Fitting a minibinder to an AraC family domain

A phenylalanine, its flat, water-avoiding ring projecting from a strand, marks a site on the target, an AraC family transcriptional regulator N-terminal domain-containing protein from Pseudoalteromonas phenolica. All structures and binding effects here come from computation rather than measurement.

Target sequence: MRFDLQARHQHIDKLVENKLSFDSDDAKLSIYDTYESGFNVPLSSGNVLFCGMLQGKKVMHVETCDYHHDFLPNESFVLAPNQTVHIDFPDASKPTPTTCLAIEISTEKLTDIAQRLNI

Starting binder, 84 residues: GFRKELLEAIKDYDDDDFSLNEISPLLKENGFNLLDLTEEDLDKIEEIVKEYFKKNKVSKKKILALIILVYIIEMIIEMIKQQQ

Predicted complex (target, then binder):
Amino acid sequence: MRFDLQARHQHIDKLVENKLSFDSDDAKLSIYDTYESGFNVPLSSGNVLFCGMLQGKKVMHVETCDYHHDFLPNESFVLAPNQTVHIDFPDASKPTPTTCLAIEISTEKLTDIAQRLNI
Amino acid sequence: GFRKELLEAIKDYDDDDFSLNEISPLLKENGFNLLDLTEEDLDKIEEIVKEYFKKNKVSKKKILALIILVYIIEMIIEMIKQQQ
Repeated sequence: MRFDLQARHQHIDKLVENKLSFDSDDAKLSIYDTYESGFNVPLSSGNVLFCGMLQGKKVMHVETCDYHHDFLPNESFVLAPNQTVHIDFPDASKPTPTTCLAIEISTEKLTDIAQRLNI
Repeated sequence: GFRKELLEAIKDYDDDDFSLNEISPLLKENGFNLLDLTEEDLDKIEEIVKEYFKKNKVSKKKILALIILVYIIEMIIEMIKQQQ
């Protein structure tokens, strides 16, 4: 059975950061959709978090810095374990949701892959 | 060691070194189809990454980006398997 990304719009639990997750072995991939404007939404993970923007706009804040950064489609960032950032979703709507891909990776898994690659 | 160097690279990550824009073209240029990836394809991708490291002086940020790429491919393969 094929993974159907379009079906995620048929069942919305949350208007801000609605999550569809796929777990396989020790991996976790999630697609997050935001259908209405939101502000100061926290993001952290106990693992390394790779985030890629697919659609829309986020504004990223780091708690220890007053500087903030626009996060636009086809851009990515990596969040260290237990680092917290806060996110604004200024342009999110139901016709044009803000969508990102999130992948949680343990440092142990990253090390295992590096060993397979002889790094 | 290596684990410490990896964590330092994570803190310094800059998407200019590797981004989602580079994943799809890299796979397409090497003849891979994201909807039909196999474990044989993963082996080929790992060899491409290894050859890249041999031919180039690679920053720690680029190493992290390539490891993440391999991990993403591994996850896609597992997703395809679960649909069968």

That phenylalanine is the target's Phe50. Each candidate mutates the baseline, the best binder so far, and is compared with it. The first baseline is the starting binder, which the modelling cannot place reliably on the target.

Candidate 1. What does Y13F do in the binder's first helix, where Tyr13 has no reliable contacts yet? Result: It ranks about the same, and the baseline stays. Phe13 rests against target Val78, but removing the hydroxyl brings no clear predicted gain.

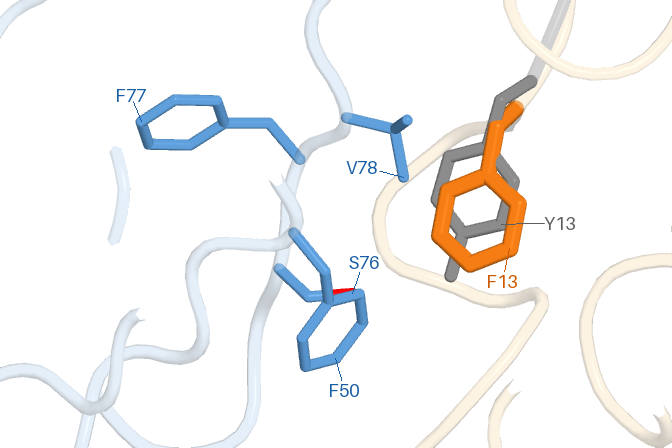
Y13F near target Phe50, Ser76, Phe77 and Val78, with the old side chain gray, the new one orange and target residues blue. These views use one predicted model apiece and draw its polar contacts as dashes; a bond that most other predictions lack is treated as absent in the text.

Candidate 2. How does N21F fare, replacing a polar residue with an aromatic one in the still unplaced binder's second helix? Result: The mutation is predicted to be harmless but is not kept. The binder still finds no dependable position.

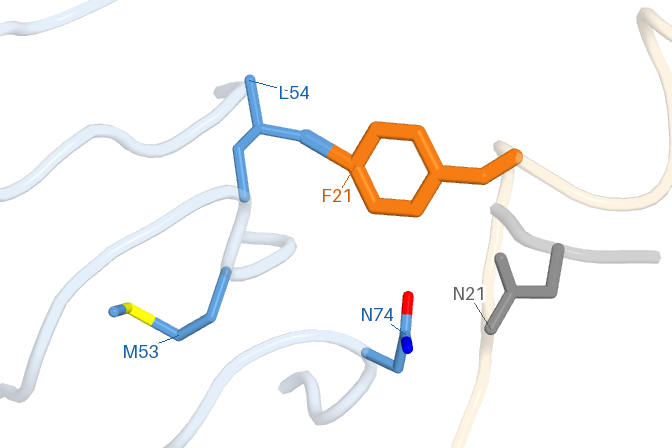
N21F near target Met53, Leu54 and Asn74.

Candidate 3. What follows from K50Y in the third helix, where the partners of binder Lys50 are so far unknown? Result: Computed binding goes down, and the mutation is dropped. With neither version reliably docked, contacts cannot say why.

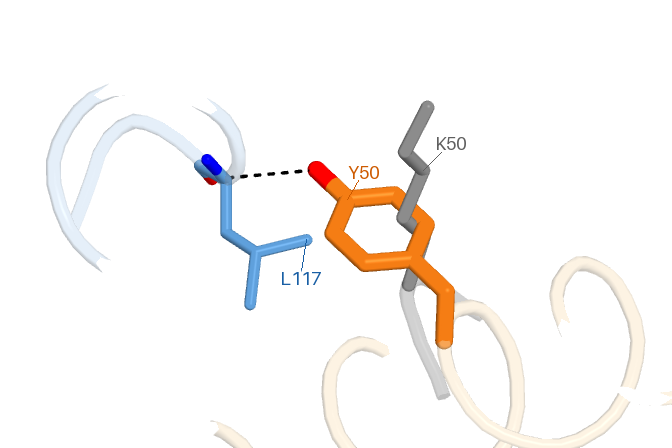
K50Y near target Leu117.

Candidate 4. How does I67K affect the fourth helix, where binder Ile67 likewise has no established partner? Result: This candidate ranks worse and remains unplaced. A charge may be unwelcome at a position that needs to be buried, though no trustworthy complex confirms this.

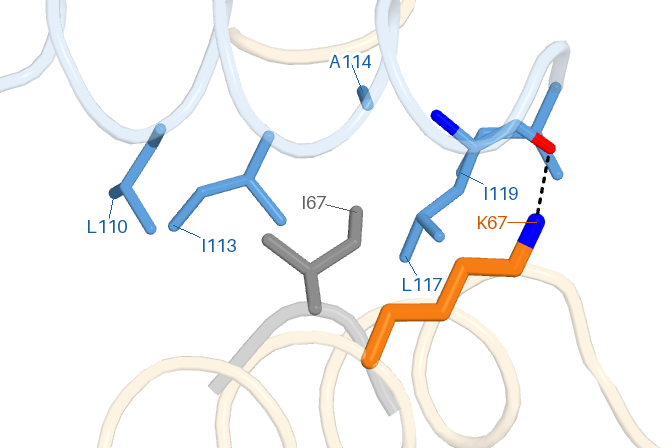
I67K near target Leu110, Ile113, Ala114, Leu117 and Ile119.

Candidate 5. What happens with L35D, which puts an acid in a binder loop with no known contacts? Result: It ranks far better and becomes the baseline. The binder now docks, yet Asp35 only grazes target Met1, too little to explain the gain. Perhaps aspartate suits an exposed loop better than leucine does.

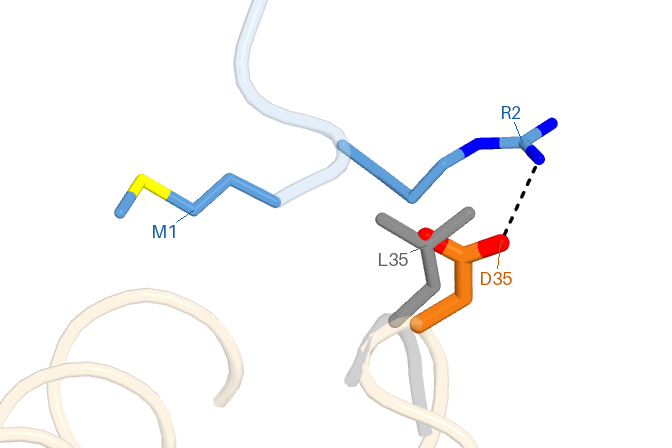
L35D near target Met1 and Arg2.

Candidate 6. Next door, binder Leu34 makes no lasting contact with the target, so what does L34I do? Result: Computed binding holds steady, as does the baseline. Ile34 also stays clear of the target, which probably makes this conservative swap unimportant.

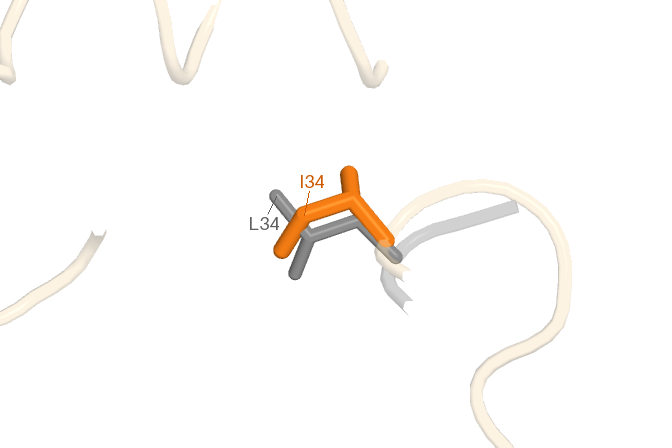
L34I, with no target residue close enough to draw.

Candidate 7. How do R3E, Y13L and D35F act together? In the binder's first helix, Arg3 forms a salt bridge with target Glu108 and Tyr13 touches target Val78, while the loop's Asp35 brushes target Met1. Result: The predicted effect is strongly negative, and reliable docking is lost. Glu3 may repel target Glu108, and Phe35 makes the loop position hydrophobic again, but no mutation can be blamed alone.

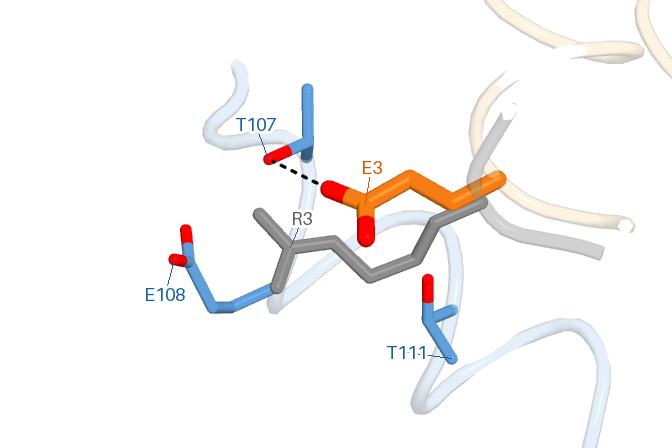
R3E near target Thr107, Glu108 and Thr111.

Candidate 8. What about Y13F, L20F and I76V? Binder Tyr13 touches target Val78, and the fourth helix's Ile76 has no steady partner. Binder Leu20, in a loop, lies against target Phe50 and Gly52 and makes a backbone hydrogen bond with target Asn74. Result: The ranking hardly moves, so none is kept. Phe20 loses its contacts and Val76 gains none, while Phe13 reaches target Phe50, Gly52 and Asn74, possibly compensating.

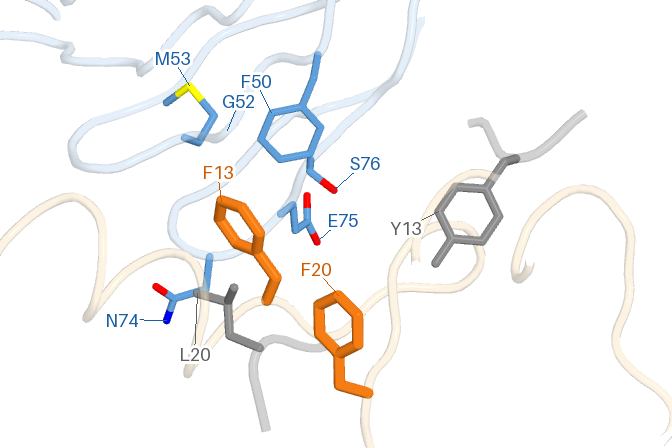
Y13F and L20F near target Phe50, Gly52, Asn74 and Ser76.

Candidate 9. Where do I10L, L34F and E46L lead? Binder Ile10, in the first helix, meets target Val48 and Ala80, and Leu34 has no regular contact. Binder Glu46, in the third helix, pairs with target Arg116 and touches target Leu117. Result: The trio is predicted to diminish binding. Leu10 moves to target Leu101, Phe34 stays free, and Leu46 keeps both neighbours without the salt bridge. Altered packing or lost polar bonding could be responsible.

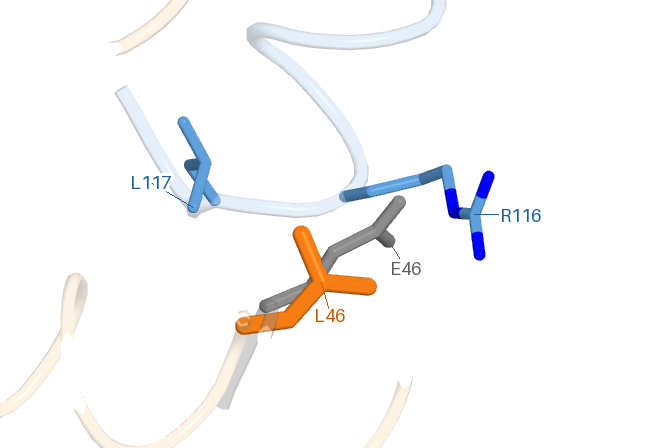
E46L near target Arg116 and Leu117.

Candidate 10. What does I10F alone do where binder Ile10 sits against target Val48 and Ala80? Result: It ranks worse. Phe10 finds no stable contact, and binder Phe18 loses target Phe50. Since neither replacement preserves the original packing, this spot seems to suit isoleucine's particular shape.

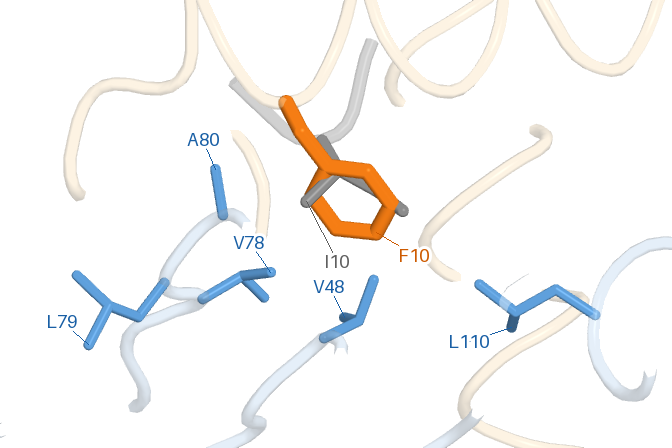
I10F near target Val48, Val78, Leu79, Ala80 and Leu110.

Candidate 11. Binder Tyr71, in the fourth helix, touches target Ala27, Ile103, Ile105, Lys109 and Ile113, so what comes of Y71A? Result: Computed binding goes up, and this becomes the baseline. Ala71 only skims those isoleucines, while binder Tyr13 gains target Phe77 and binder Asp15 approaches target Phe71 and Glu75. The ring may have been propping the surfaces apart.

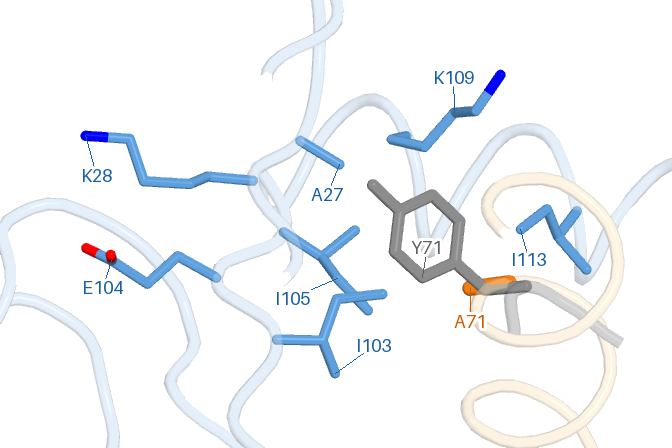
Y71A near target Ala27, Ile103, Ile105, Lys109 and Ile113.

Candidate 12. How does I72R fare one position along, where binder Ile72 nestles against target Phe50 and Ile103? Result: It ranks far worse, and the binder can no longer be placed reliably. Burying a long, charged side chain against these nonpolar residues is probably too costly.

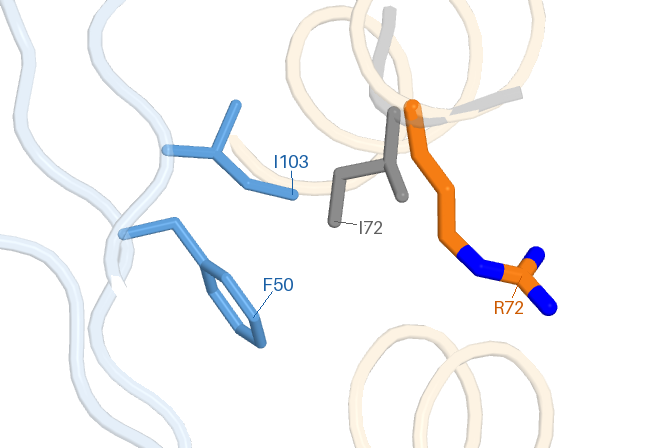
I72R near target Phe50 and Ile103.

Candidate 13. What is the effect of D15G, D16K and Q83L? Binder Asp15, in a loop, touches target His69, Phe71 and Ser76 and lies near the similarly charged Glu75. Binder Asp16 beside it and Gln83 in the fourth helix lack steady partners. Result: The predicted effect is neutral, and the baseline stands. Gly15 skims target Ser76 and Phe77, Lys16 meets target Glu75, and Leu83 reaches target Phe3, Leu5 and Phe22. Gains and losses may cancel.

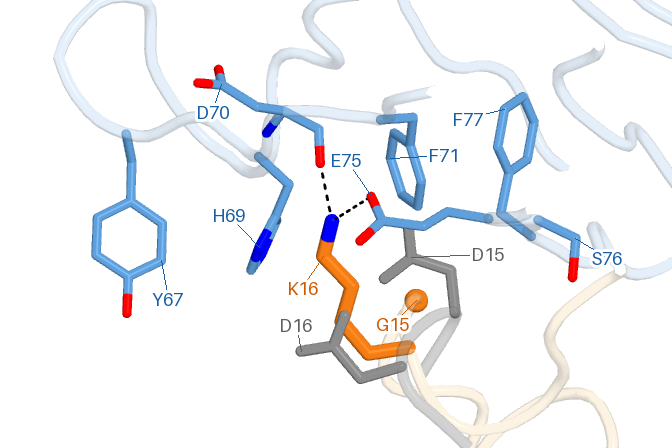
D15G and D16K near target His69, Phe71, Glu75, Ser76 and Phe77.

Candidate 14. What does D15G do by itself, removing the binder acid near target His69, Phe71, Ser76 and Glu75? Result: It is predicted to boost binding and is carried forward. Gly15 has no lasting contact, so relief from repulsion by target Glu75, or a freer backbone, is the likely benefit. The previous candidate's other mutations apparently offset it.

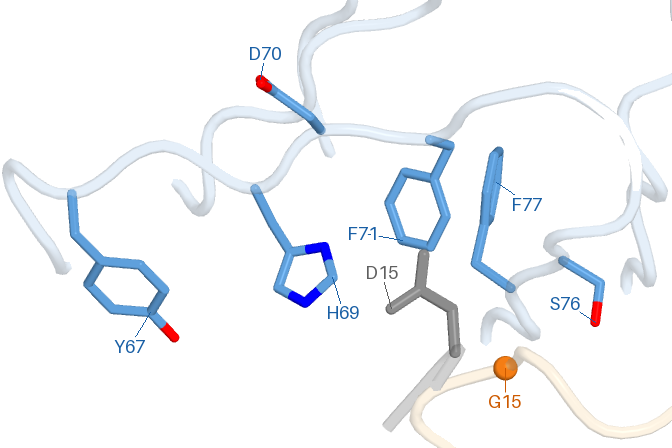
D15G near target His69, Asp70, Phe71, Ser76 and Phe77.

Candidate 15. How do F2L in the first helix and D14S and D17K in the loop fare, given that none of the old residues holds a target contact? Result: The combination ranks better and becomes the baseline. The binder shifts, and Leu2 meets target Thr111 and Ala114. Ser14 touches target Leu79 and hydrogen bonds to target Gln83 and the Ala80 backbone. Lys17 pairs with target Glu75, lies on Phe71 and bonds to the Asp70 backbone. Binder Gly15 also gains a backbone bond with target Val78. A less acidic loop plausibly suits this surface, but no single mutation can take the credit.

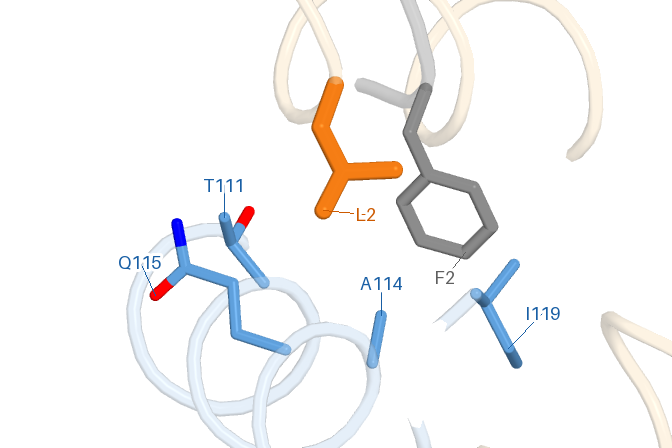
F2L near target Thr111, Ala114, Gln115 and Ile119.

Candidate 16. What does E46Q change, where binder Glu46 forms a salt bridge with target Arg116 and touches target Leu117? Result: It is predicted to be harmless and is not adopted. Gln46 hydrogen bonds to the same arginine and keeps the leucine contact, suggesting that a polar group suffices without the charge.

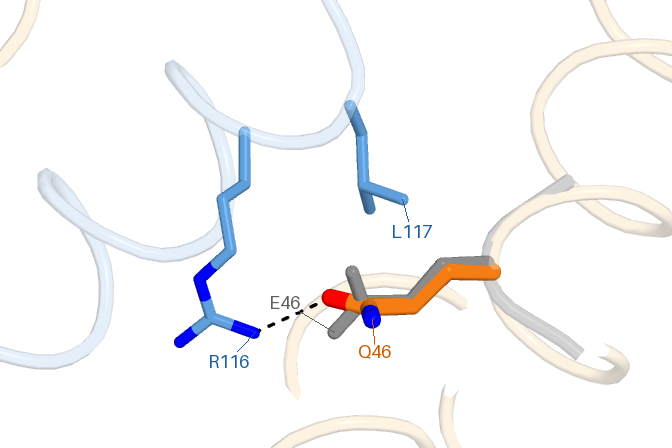
E46Q near target Arg116 and Leu117.

Candidate 17. What follows from K17E, F18N and N21S? In the binder's loop, Lys17 engages target Asp70, Phe71 and Glu75, while Phe18 lies against target Phe50, Phe77 and Val78 and bonds through its backbone to Ser76. Binder Asn21 grazes target Asn74. Result: The set is predicted to be harmful. The binder shifts, and none of the new residues holds a contact. Charge reversal and loss of the ring are both plausible causes.

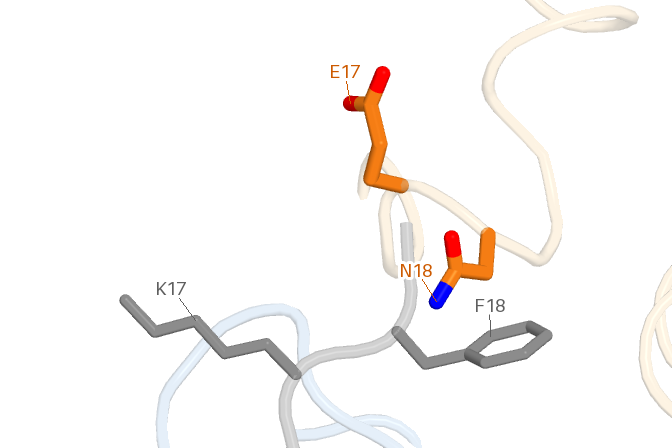
F18N and K17E, with no target residue close enough to draw.

Candidate 18. How do S14A, F18P and I63F fare? Binder Ser14 bonds to target Ala80 and Gln83, binder Phe18 covers target Phe50, Phe77 and Val78 while bonding to Ser76, and the fourth helix's Ile63 touches target Ile119. Result: Computed binding goes down sharply. Ala14 only brushes target Val78 and Gln83, Pro18 merely rests on target Ser76, and Phe63 retains target Ile119. Alanine lacks serine's hydroxyl, and proline lacks both the aromatic ring and a backbone NH, so the loop probably loses its grip, though the effects are not separated.

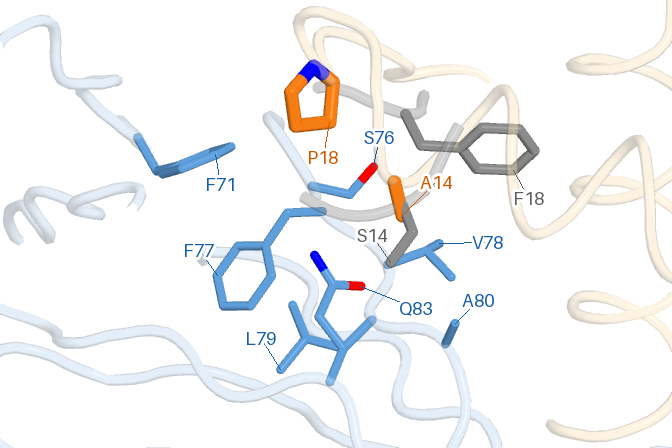
F18P and S14A near target Ser76, Phe77, Val78, Ala80 and Gln83.

Candidate 19. What comes of D16K, L34I and V70I? Binder Asp16 hydrogen bonds to target His69, Leu34 has no steady contact, and the fourth helix's Val70 touches target Ile113. Result: Computed binding is about level, and the baseline stays. Lys16 trades the hydrogen bond for glancing contacts, Ile34 remains free, and Ile70 adds target Leu117. The extra packing may balance the lost bond.

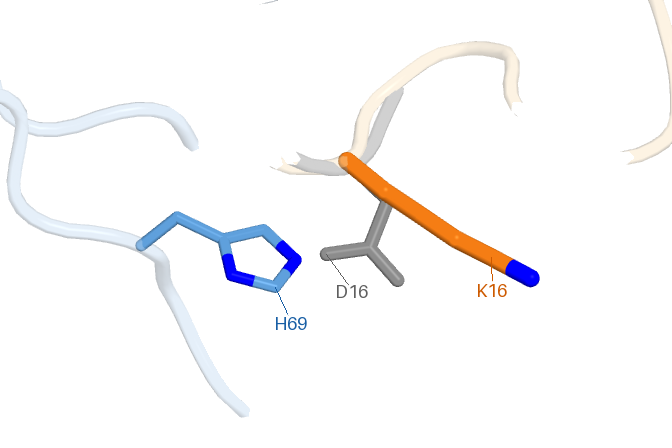
D16K near target His69.

The best design overall is candidate 15, carrying F2L, D14S, D15G, D17K, L35D and Y71A. It ranks far better than the start, and its interface is predicted with confidence.

Final binder: GLRKELLEAIKDYSGDKFSLNEISPLLKENGFNLDDLTEEDLDKIEEIVKEYFKKNKVSKKKILALIILVAIIEMIIEMIKQQQ

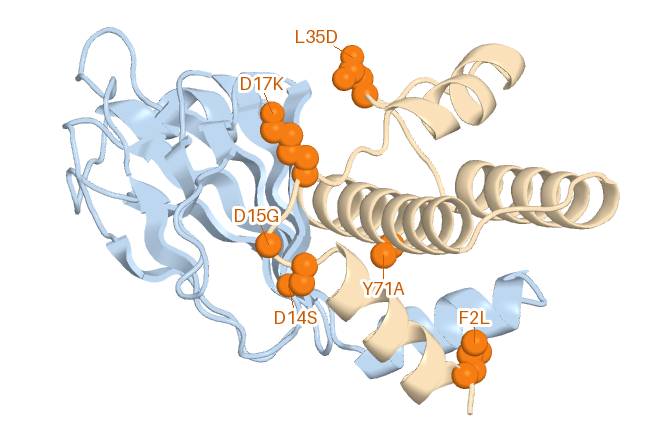
The final complex, with the target pale blue, the binder pale orange and side chains that differ from the start as orange spheres.

What does this target want from a binder? The predictions favor nonpolar side chains of the right size: binder Ile72 against target Phe50 and Ile103, Ile10 against target Val48 and Ala80, Ile67 against target Leu110, Ile113, Ala114 and Ile119, and a small Ala71 beside target Ile105.

They also favor a loop that follows the target's strand around Ser76 and Val78, with glycine at binder position 15. Binder Ser14, Lys17 and Phe18 supply a hydroxyl, a positive charge for target Glu75 and a ring for target Phe50, although these were tested only in combinations. Binder Arg3 pairs with target Glu108, and either glutamate or glutamine at binder position 46 serves target Arg116. Aspartate is strongly favored over leucine at binder position 35, for reasons the contacts leave open.

The predictions advise against positive charges at binder positions 67 and 72, bulky rings at 10 and 71, tyrosine at 50, acids facing target Glu75 or Glu108, and combinations that strip the loop of its ring and hydrogen bonds.